User: The target is a thioredoxin domain-containing protein from Burkholderiales, and the sequence may be only one domain of it.
Target sequence: MMITRRHWIASLLLPAMPVPGKTPTFASNFEGAMLQDQEGRPFRLAALAGKSILYNFVYTGCSTVCPMQTRVLAEVQQGLAAKVRDQVHFVSVSLDPRNDSPMVLKAFALRMGADLAHWSFVTGRPSDIERVADQLRLFKATPEARRPDDHATSLWLADREGRLIQRYPGNPPDPARLVSELTQLQTLALPR
The binder is a 63-residue minibinder.
Starting binder sequence: MTIDEKEEFVLKELKKIIKKNGYDFDKLSFFFRYVLWYVTGKPDYTEEEAEELYEEFLKEVKK

Here is the predicted structure of the unmutated complex.
Amino acid sequence: MMITRRHWIASLLLPAMPVPGKTPTFASNFEGAMLQDQEGRPFRLAALAGKSILYNFVYTGCSTVCPMQTRVLAEVQQGLAAKVRDQVHFVSVSLDPRNDSPMVLKAFALRMGADLAHWSFVTGRPSDIERVADQLRLFKATPEARRPDDHATSLWLADREGRLIQRYPGNPPDPARLVSELTQLQTLALPR
Amino acid sequence: MTIDEKEEFVLKELKKIIKKNGYDFDKLSFFFRYVLWYVTGKPDYTEEEAEELYEEFLKEVKK
Repeated sequence: MMITRRHWIASLLLPAMPVPGKTPTFASNFEGAMLQDQEGRPFRLAALAGKSILYNFVYTGCSTVCPMQTRVLAEVQQGLAAKVRDQVHFVSVSLDPRNDSPMVLKAFALRMGADLAHWSFVTGRPSDIERVADQLRLFKATPEARRPDDHATSLWLADREGRLIQRYPGNPPDPARLVSELTQLQTLALPR
Repeated sequence: MTIDEKEEFVLKELKKIIKKNGYDFDKLSFFFRYVLWYVTGKPDYTEEEAEELYEEFLKEVKK
């Protein structure tokens, strides 16, 4: 039995069908931001073009959640087949740029077991990081009431074209699900 | 790609995944959420929302 292509899609889509236009990339939240990686080099998301990117946000001064999340993400990275690891990049952005220098971020990353060939730990100007945090609603409290452990622990998955396709819970992350879904993403070739 | 070509491709990929995994939404959850995102642009369908839409999709497939 065959369904009509237009009928099932209309049933799924009519109230929510997208209007023609550009889909913003997740990277657009960083537009105009002056960022550095853990090596102290200027960091440009455009250099990761063609890769799927999993984003999270970190404080290296956090005693529990950020180290746990980062260690679990290192486990995810190690659990990816080599072919998948070559197509996926992790980006961890500091929410404490005044204290998270590139050197501090690199030391943190290595302690957590990150493979820095496929993972960038990123800092930047405090005003740029605040703007990004506001745009993504990473804190519910006002800037004056914020505490390091109040930020959202979500993980954001962008496809090879930079489009945000999925958000995941990150406290704790589910490593088996992340390995599975990052792997599945690489076998999906939906045309633009 | 035209809209019609996108729809045809999506249906083909869904049929392949369903053939491999059956109708079990737990095994199809990521792929179906990805399809929903591909068509709607919404990146954060909940599991419950996606499952409800999947059940509607199955009603159409089984007609």
What does the site look like?

Advisor: It is largely greasy, with charge around it. One part is the target's N-terminal helix, with W8, I9, L12 and L13. Another is the strand residue I165 and the C-terminal stretch L185, L188, L190 and P191. R163, R167, R177 and E181 supply the charge. The binder has three helices, and its second does most of the work: F30, Y34 and Y38 cover greasy target residues, while R33 pairs with the target's E181. The structures and the binding outcomes discussed here are all computed, not measured.

User: Trial 1 is D4M, on the binder's first helix. What does it do?

Advisor: The modelled interaction is essentially unchanged, so D4 stays. Neither D4 nor M4 has a lasting contact with the target, which probably explains why swapping a charge for a greasy side chain matters so little.

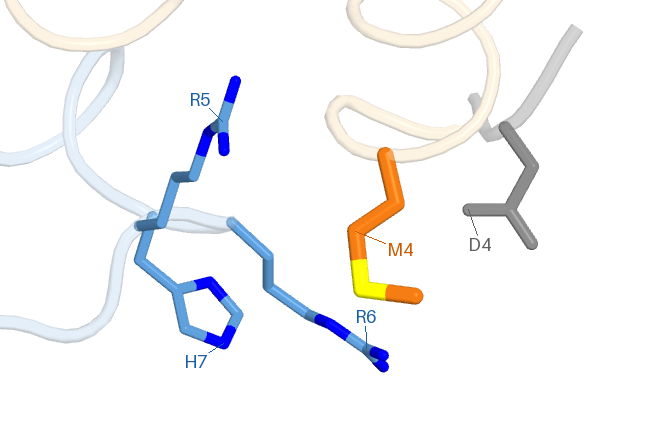
D4M in the first helix, with the old side chain gray, the new one orange and target residues R5, R6 and H7 blue. Only one of the repeated predictions is pictured each time, with dashes for its possible hydrogen bonds; the text follows the consensus of the predictions, so the two can differ.

User: Trial 2 is V10I, also on the first helix. How does it fare?

Advisor: It is predicted to bind more tightly, and I10 is carried forward in the current lead. The contacts don't say why: neither V10 nor I10 holds a steady contact with the target. The mutation adds a little greasy bulk, but how that helps is unclear.

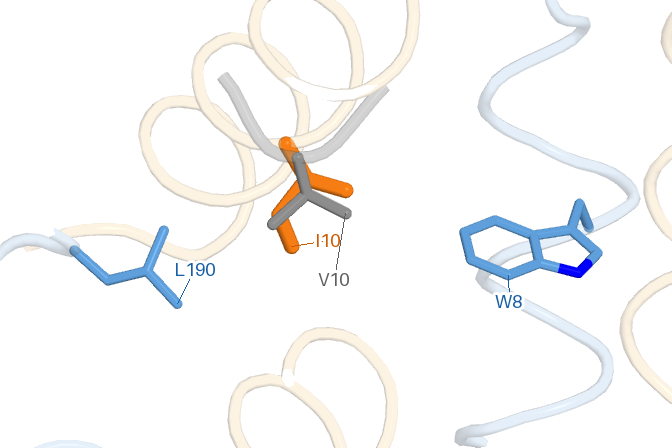
V10I, shown with target residues W8 and L190.

User: Trial 3 combines E7N, F30Y, Y38F and V61I. What happens?

Advisor: The modelled interaction gets far weaker, and the current lead stands. Before the change, E7 touches the target's R5 and I9, F30 covers E181, Q184, L185 and L188, and Y38 rests on L190 and P191 while its side chain hydrogen-bonds to P191's backbone. V61 touches nothing steadily. Afterwards the model finds no reliable placement for the binder. Y38F removes the hydroxyl needed for that hydrogen bond, which may contribute, but four mutations together can't be told apart.

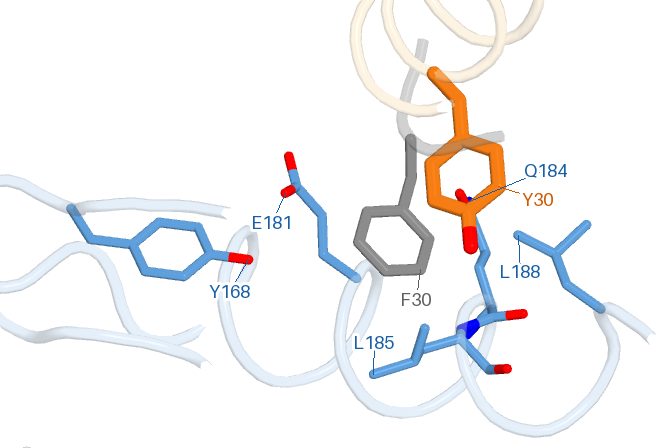
F30Y in the second helix, with target residues Y168, E181, Q184, L185 and L188.

User: Trial 4 pairs D4S with R33A. Does the current lead hold?

Advisor: Yes, because the pair is predicted to bind far more weakly. R33, in the second helix, forms a salt bridge with the target's E181 and a hydrogen bond to Q166, despite sitting near the like-charged R177. Alanine can do neither, and the binding pose becomes unreliable. D4 has no steady contact to lose, so R33A is the likelier cause, though the pair doesn't prove it.

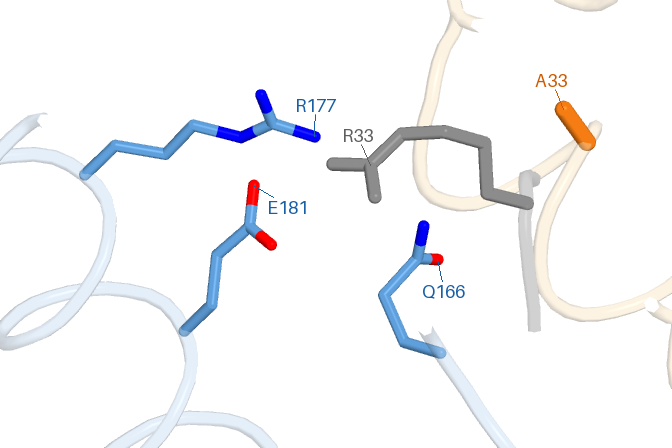
R33A laid onto the earlier design's pose, with target residues Q166, R177 and E181.

User: Trial 5 is D4E with L36Q. What is the effect?

Advisor: A much weaker modelled interaction, so neither mutation is kept. This one isn't explained by lost contacts: D4 and L36 both lack steady ones, yet the predicted pose falls apart. L36 is a greasy residue on the second helix, and a polar glutamine there may upset the binder's own packing. That is only an inference.

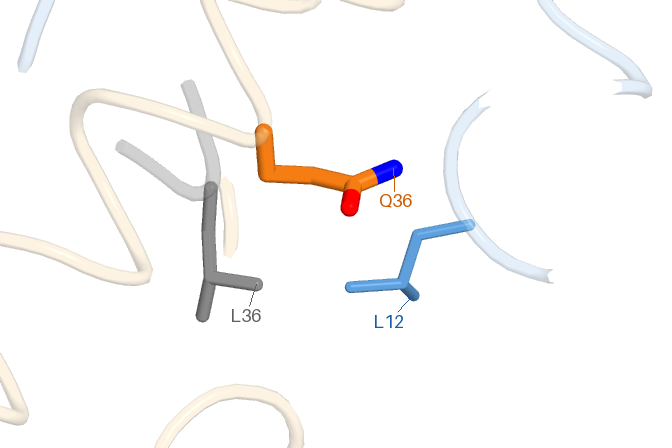
L36Q in the second helix, with target residue L12.

User: Trial 6 changes two more second-helix residues, Y34R and V39F. What then?

Advisor: The pair is predicted to bind far more weakly, and the current lead is unchanged. Y34 lies against the target's I165, L188 and L190, and V39 against L13. With both replaced, no dependable pose remains. Putting a charged arginine among those greasy residues is a plausible problem, but V39F could share the blame.

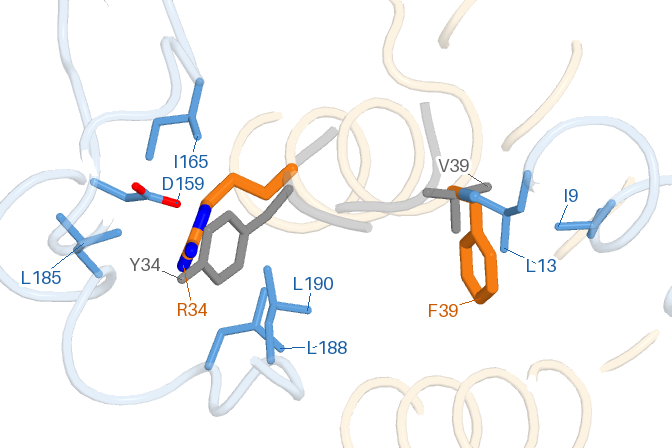
Y34R and V39F, with target residues I9, L13, D159, I165, L185, L188 and L190.

User: Trial 7 is E7A on the first helix and F31E on the second. How does it compare?

Advisor: The modelled interaction gets far stronger, and A7 and E31 join the current lead. E7 gives up its contacts with R5 and I9, leaving A7 just grazing T4, while E31 still touches L188 as F31 did. The whole pose shifts. I3 now meets the target's A10, I10 reaches L13, and K6's side chain hydrogen-bonds to L13's backbone. In exchange, M1 leaves P191, V39 leaves L13 and F57 leaves W8. The gain may come from this resettling, but the two mutations aren't separated.

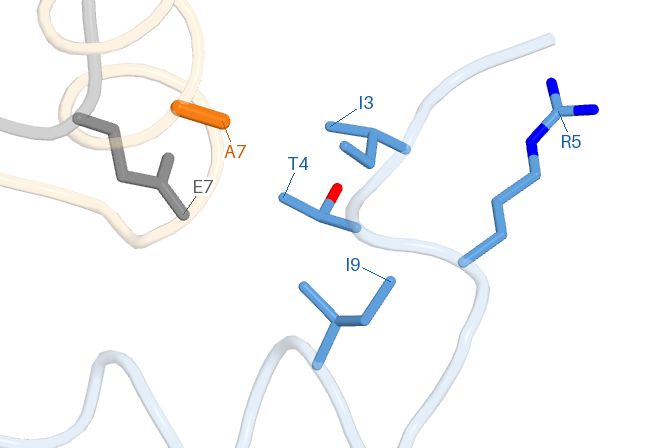
E7A in the first helix, with target residues I3, T4, R5 and I9.

User: Trial 8 brings W37A, Y45F, E47D and K62L together. What is the result?

Advisor: This set is predicted to bind more tightly, and all four mutations are carried forward. W37 loses its contact with R163 and its side-chain hydrogen bond to L164's backbone, though A37 still touches I165. Y45 loses a hydrogen bond to L12's backbone, and F45 only skims L12 and Q166. On the third helix, D47 forms a salt bridge with R177, where E47 made only slight contact. K62 and L62 touch nothing steadily. Elsewhere, F30 gains L157 and Y34 gains D159, while P43's backbone hydrogen bond to Q166, E52's contact with W8 and L53's with L13 go. The new charge pairing at D47 may help offset the losses, but no single mutation can claim the gain.

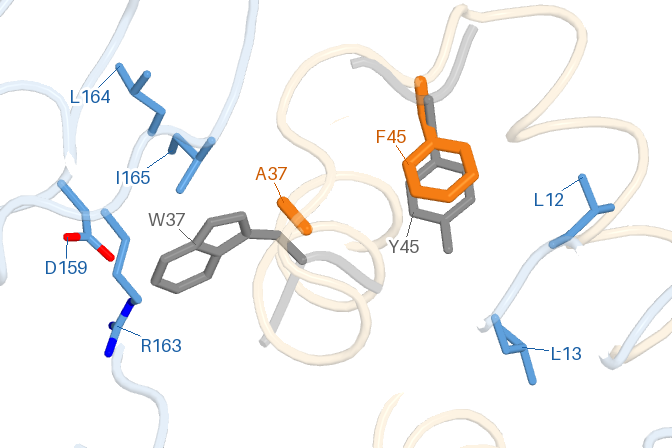
W37A and Y45F, with target residues L12, L13, D159, R163, L164 and I165.

User: Trial 9 is K6Q with L53A. Where does that leave things?

Advisor: With the same current lead, since the modelled interaction gets far weaker. By now K6 only grazes L13 and P15, whereas L53, on the third helix, sits against the target's L12. The changed binder has no trustworthy pose. Alanine offers L12 much less greasy surface, a likely but unproven factor.

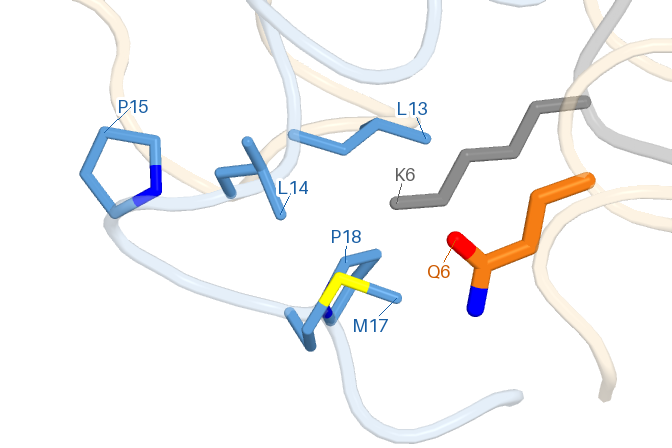
K6Q in the first helix, with target residues L13, L14, P15, M17 and P18.

User: Trial 10 is F9Y, R33K, P43E and L53I. What does the model say?

Advisor: That the set binds far more weakly, so it is dropped. F9 covers L190 and P191, R33 bonds with Q166 and E181, P43 rests on L164 and I165 with backbone hydrogen bonds to Q166 and R167, and L53 meets L12. None of this survives in a confident pose. P43E puts a charge against greasy L164 and I165, which may hurt, but the four changes are entangled.

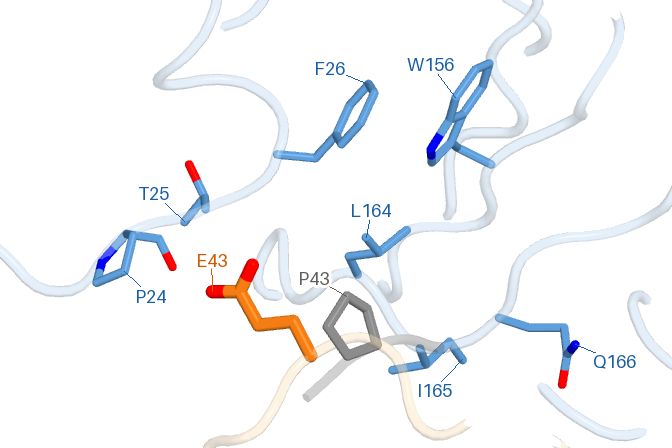
P43E in the loop after the second helix, with target residues P24, T25, F26, W156, L164, I165 and Q166.

User: Trial 11 is Y34Q, T40D, D47V and E56D. Is it any different from the current lead?

Advisor: Very: it is predicted to bind far more weakly, and the lead stays. Y34 hydrogen-bonds to D159 and R163 and covers I165, L185, L188 and L190. T40 touches L13, D47 pairs with R177, and E56 lies on W8. The model places none of the replacements confidently. Valine can't form D47's salt bridge, and that may matter, though the blame can't be divided.

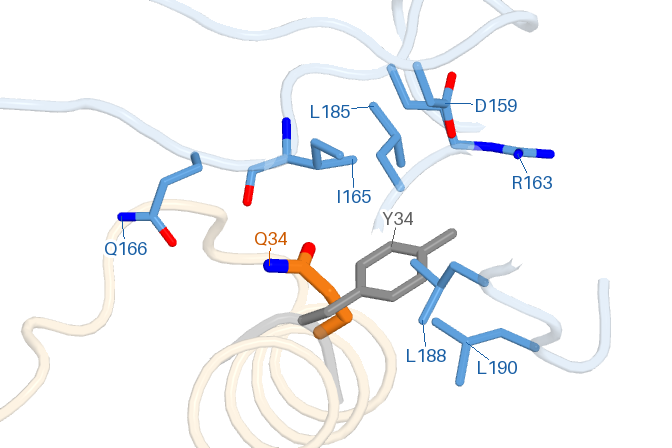
Y34Q in the second helix, with target residues D159, R163, I165, Q166, L185, L188 and L190.

User: Trial 12 is Y23P, in a loop, with A37W, which restores the original tryptophan. What changes?

Advisor: Overall strength hardly moves in the model, so A37 and Y23 remain. W37 regains R163, I165 and the hydrogen bond to L164's backbone. P43's backbone bonds to Q166 again, and F45 and E49 settle on L12. But F30 loses L157, and Y34 loses D159. Gains and losses seem to cancel. Residue 23 has no steady contact in either form.

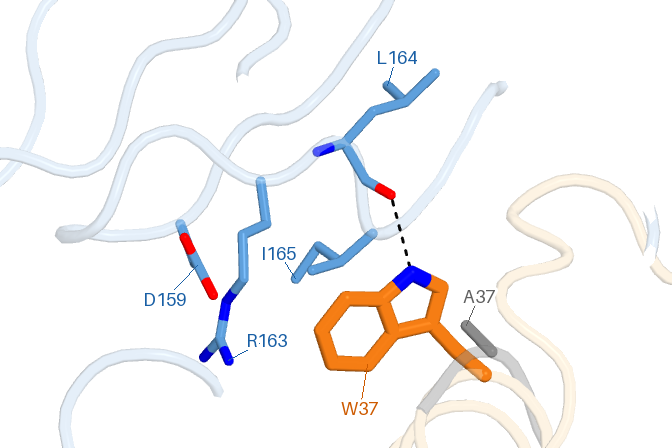
A37W in the second helix, with target residues D159, R163, L164 and I165.

User: Trial 13 is F9I, Y38M, D44Q and F57R. How does it do?

Advisor: Its modelled interaction is far weaker, and nothing is kept. F9 covers L190 and P191, Y38 adds R163 to those two and hydrogen-bonds to P191's backbone, and D44 lies against R167. F57 has no steady contact at this stage. The pose is lost. Methionine can't replace the tyrosine's hydroxyl, one possible reason among several.

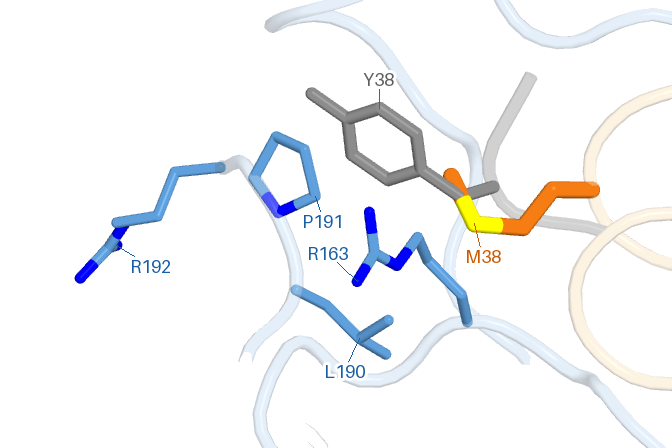
Y38M in the second helix, with target residues R163, L190, P191 and R192.

User: Trial 14 is P43F with F45L, both in the loop between helices two and three. What follows?

Advisor: A far weaker predicted interaction, leaving the current lead in place. P43 fits against L164 and I165 and hydrogen-bonds through its backbone to Q166 and R167, while F45 only brushes L12 and Q166. No reliable pose is left. Phenylalanine is much bulkier than proline and may not fit there, but F45L came along too.

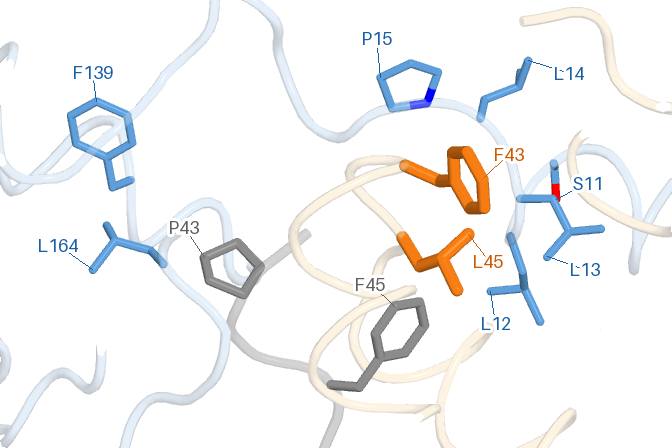
P43F and F45L laid onto the earlier design's pose, with target residues S11, L12, L13, L14, P15, F139 and L164.

User: Trial 15 is E56Q with E60D, both on the third helix. And here?

Advisor: The pair is predicted to bind more weakly, though without the collapse seen in some other trials, and it isn't kept. Q56 still lies on W8, as E56 did. E60's light touch on M1 disappears with D60, and K42 comes away from A16. These small losses may add up, but the contacts explain the result only in part.

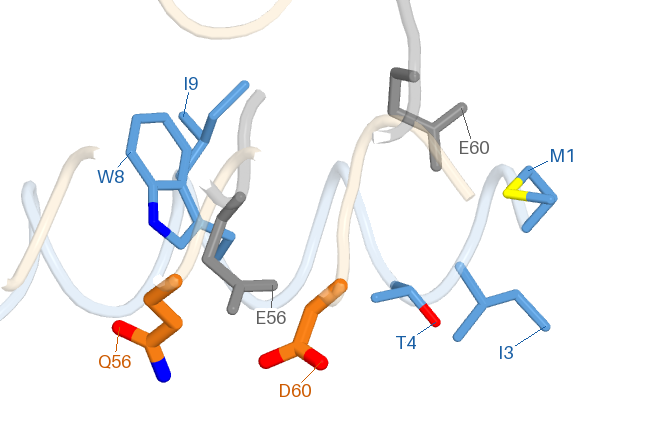
E56Q and E60D, with target residues M1, I3, T4, W8 and I9.

User: Which design comes out on top?

Advisor: The lead from trial 8, carrying V10I, E7A, F31E, W37A, Y45F, E47D and K62L. It is predicted to bind far more tightly than the start, with a confident modelled interface.
Final binder sequence: MTIDEKAEFILKELKKIIKKNGYDFDKLSFEFRYVLAYVTGKPDFTDEEAEELYEEFLKEVLK

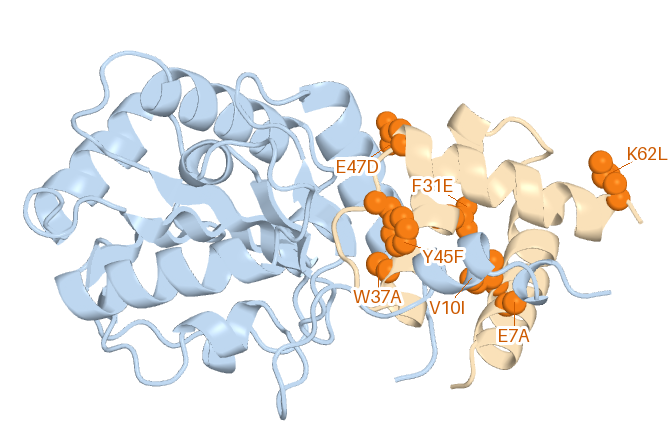
The whole final complex, target pale blue and binder pale orange, with side chains that differ from the start as orange spheres.

User: So what does this target want from a binder?

Advisor: The predictions favor a greasy, largely aromatic second helix: F30 and Y34 over I165, L185 and L188, and Y38 on L190 and P191 with its hydroxyl available. F9 supports the same C-terminal patch, and L53 covers L12. Every set that altered one of these did far worse, although none was tested alone.

Charge needs placing with care. The predictions favor keeping R33 opposite E181 and Q166; even lysine there was part of a failing set. Acidic D47 and D44 suit the target's R177 and R167. P43 is best left alone, since sets with a charged or a bulky replacement both failed.

Some positions are more forgiving. Residue 37 works in the model as alanine or tryptophan, and D4M is neutral. I10 is the one clear single-mutation gain. A7 and E31 came with the largest improvement, but only as a pair. What the predictions advise against is polar or charged replacements at Y34, loss of R33's charge pairing, and treating a residue without target contacts as free to change: L36Q was in a pair that failed badly.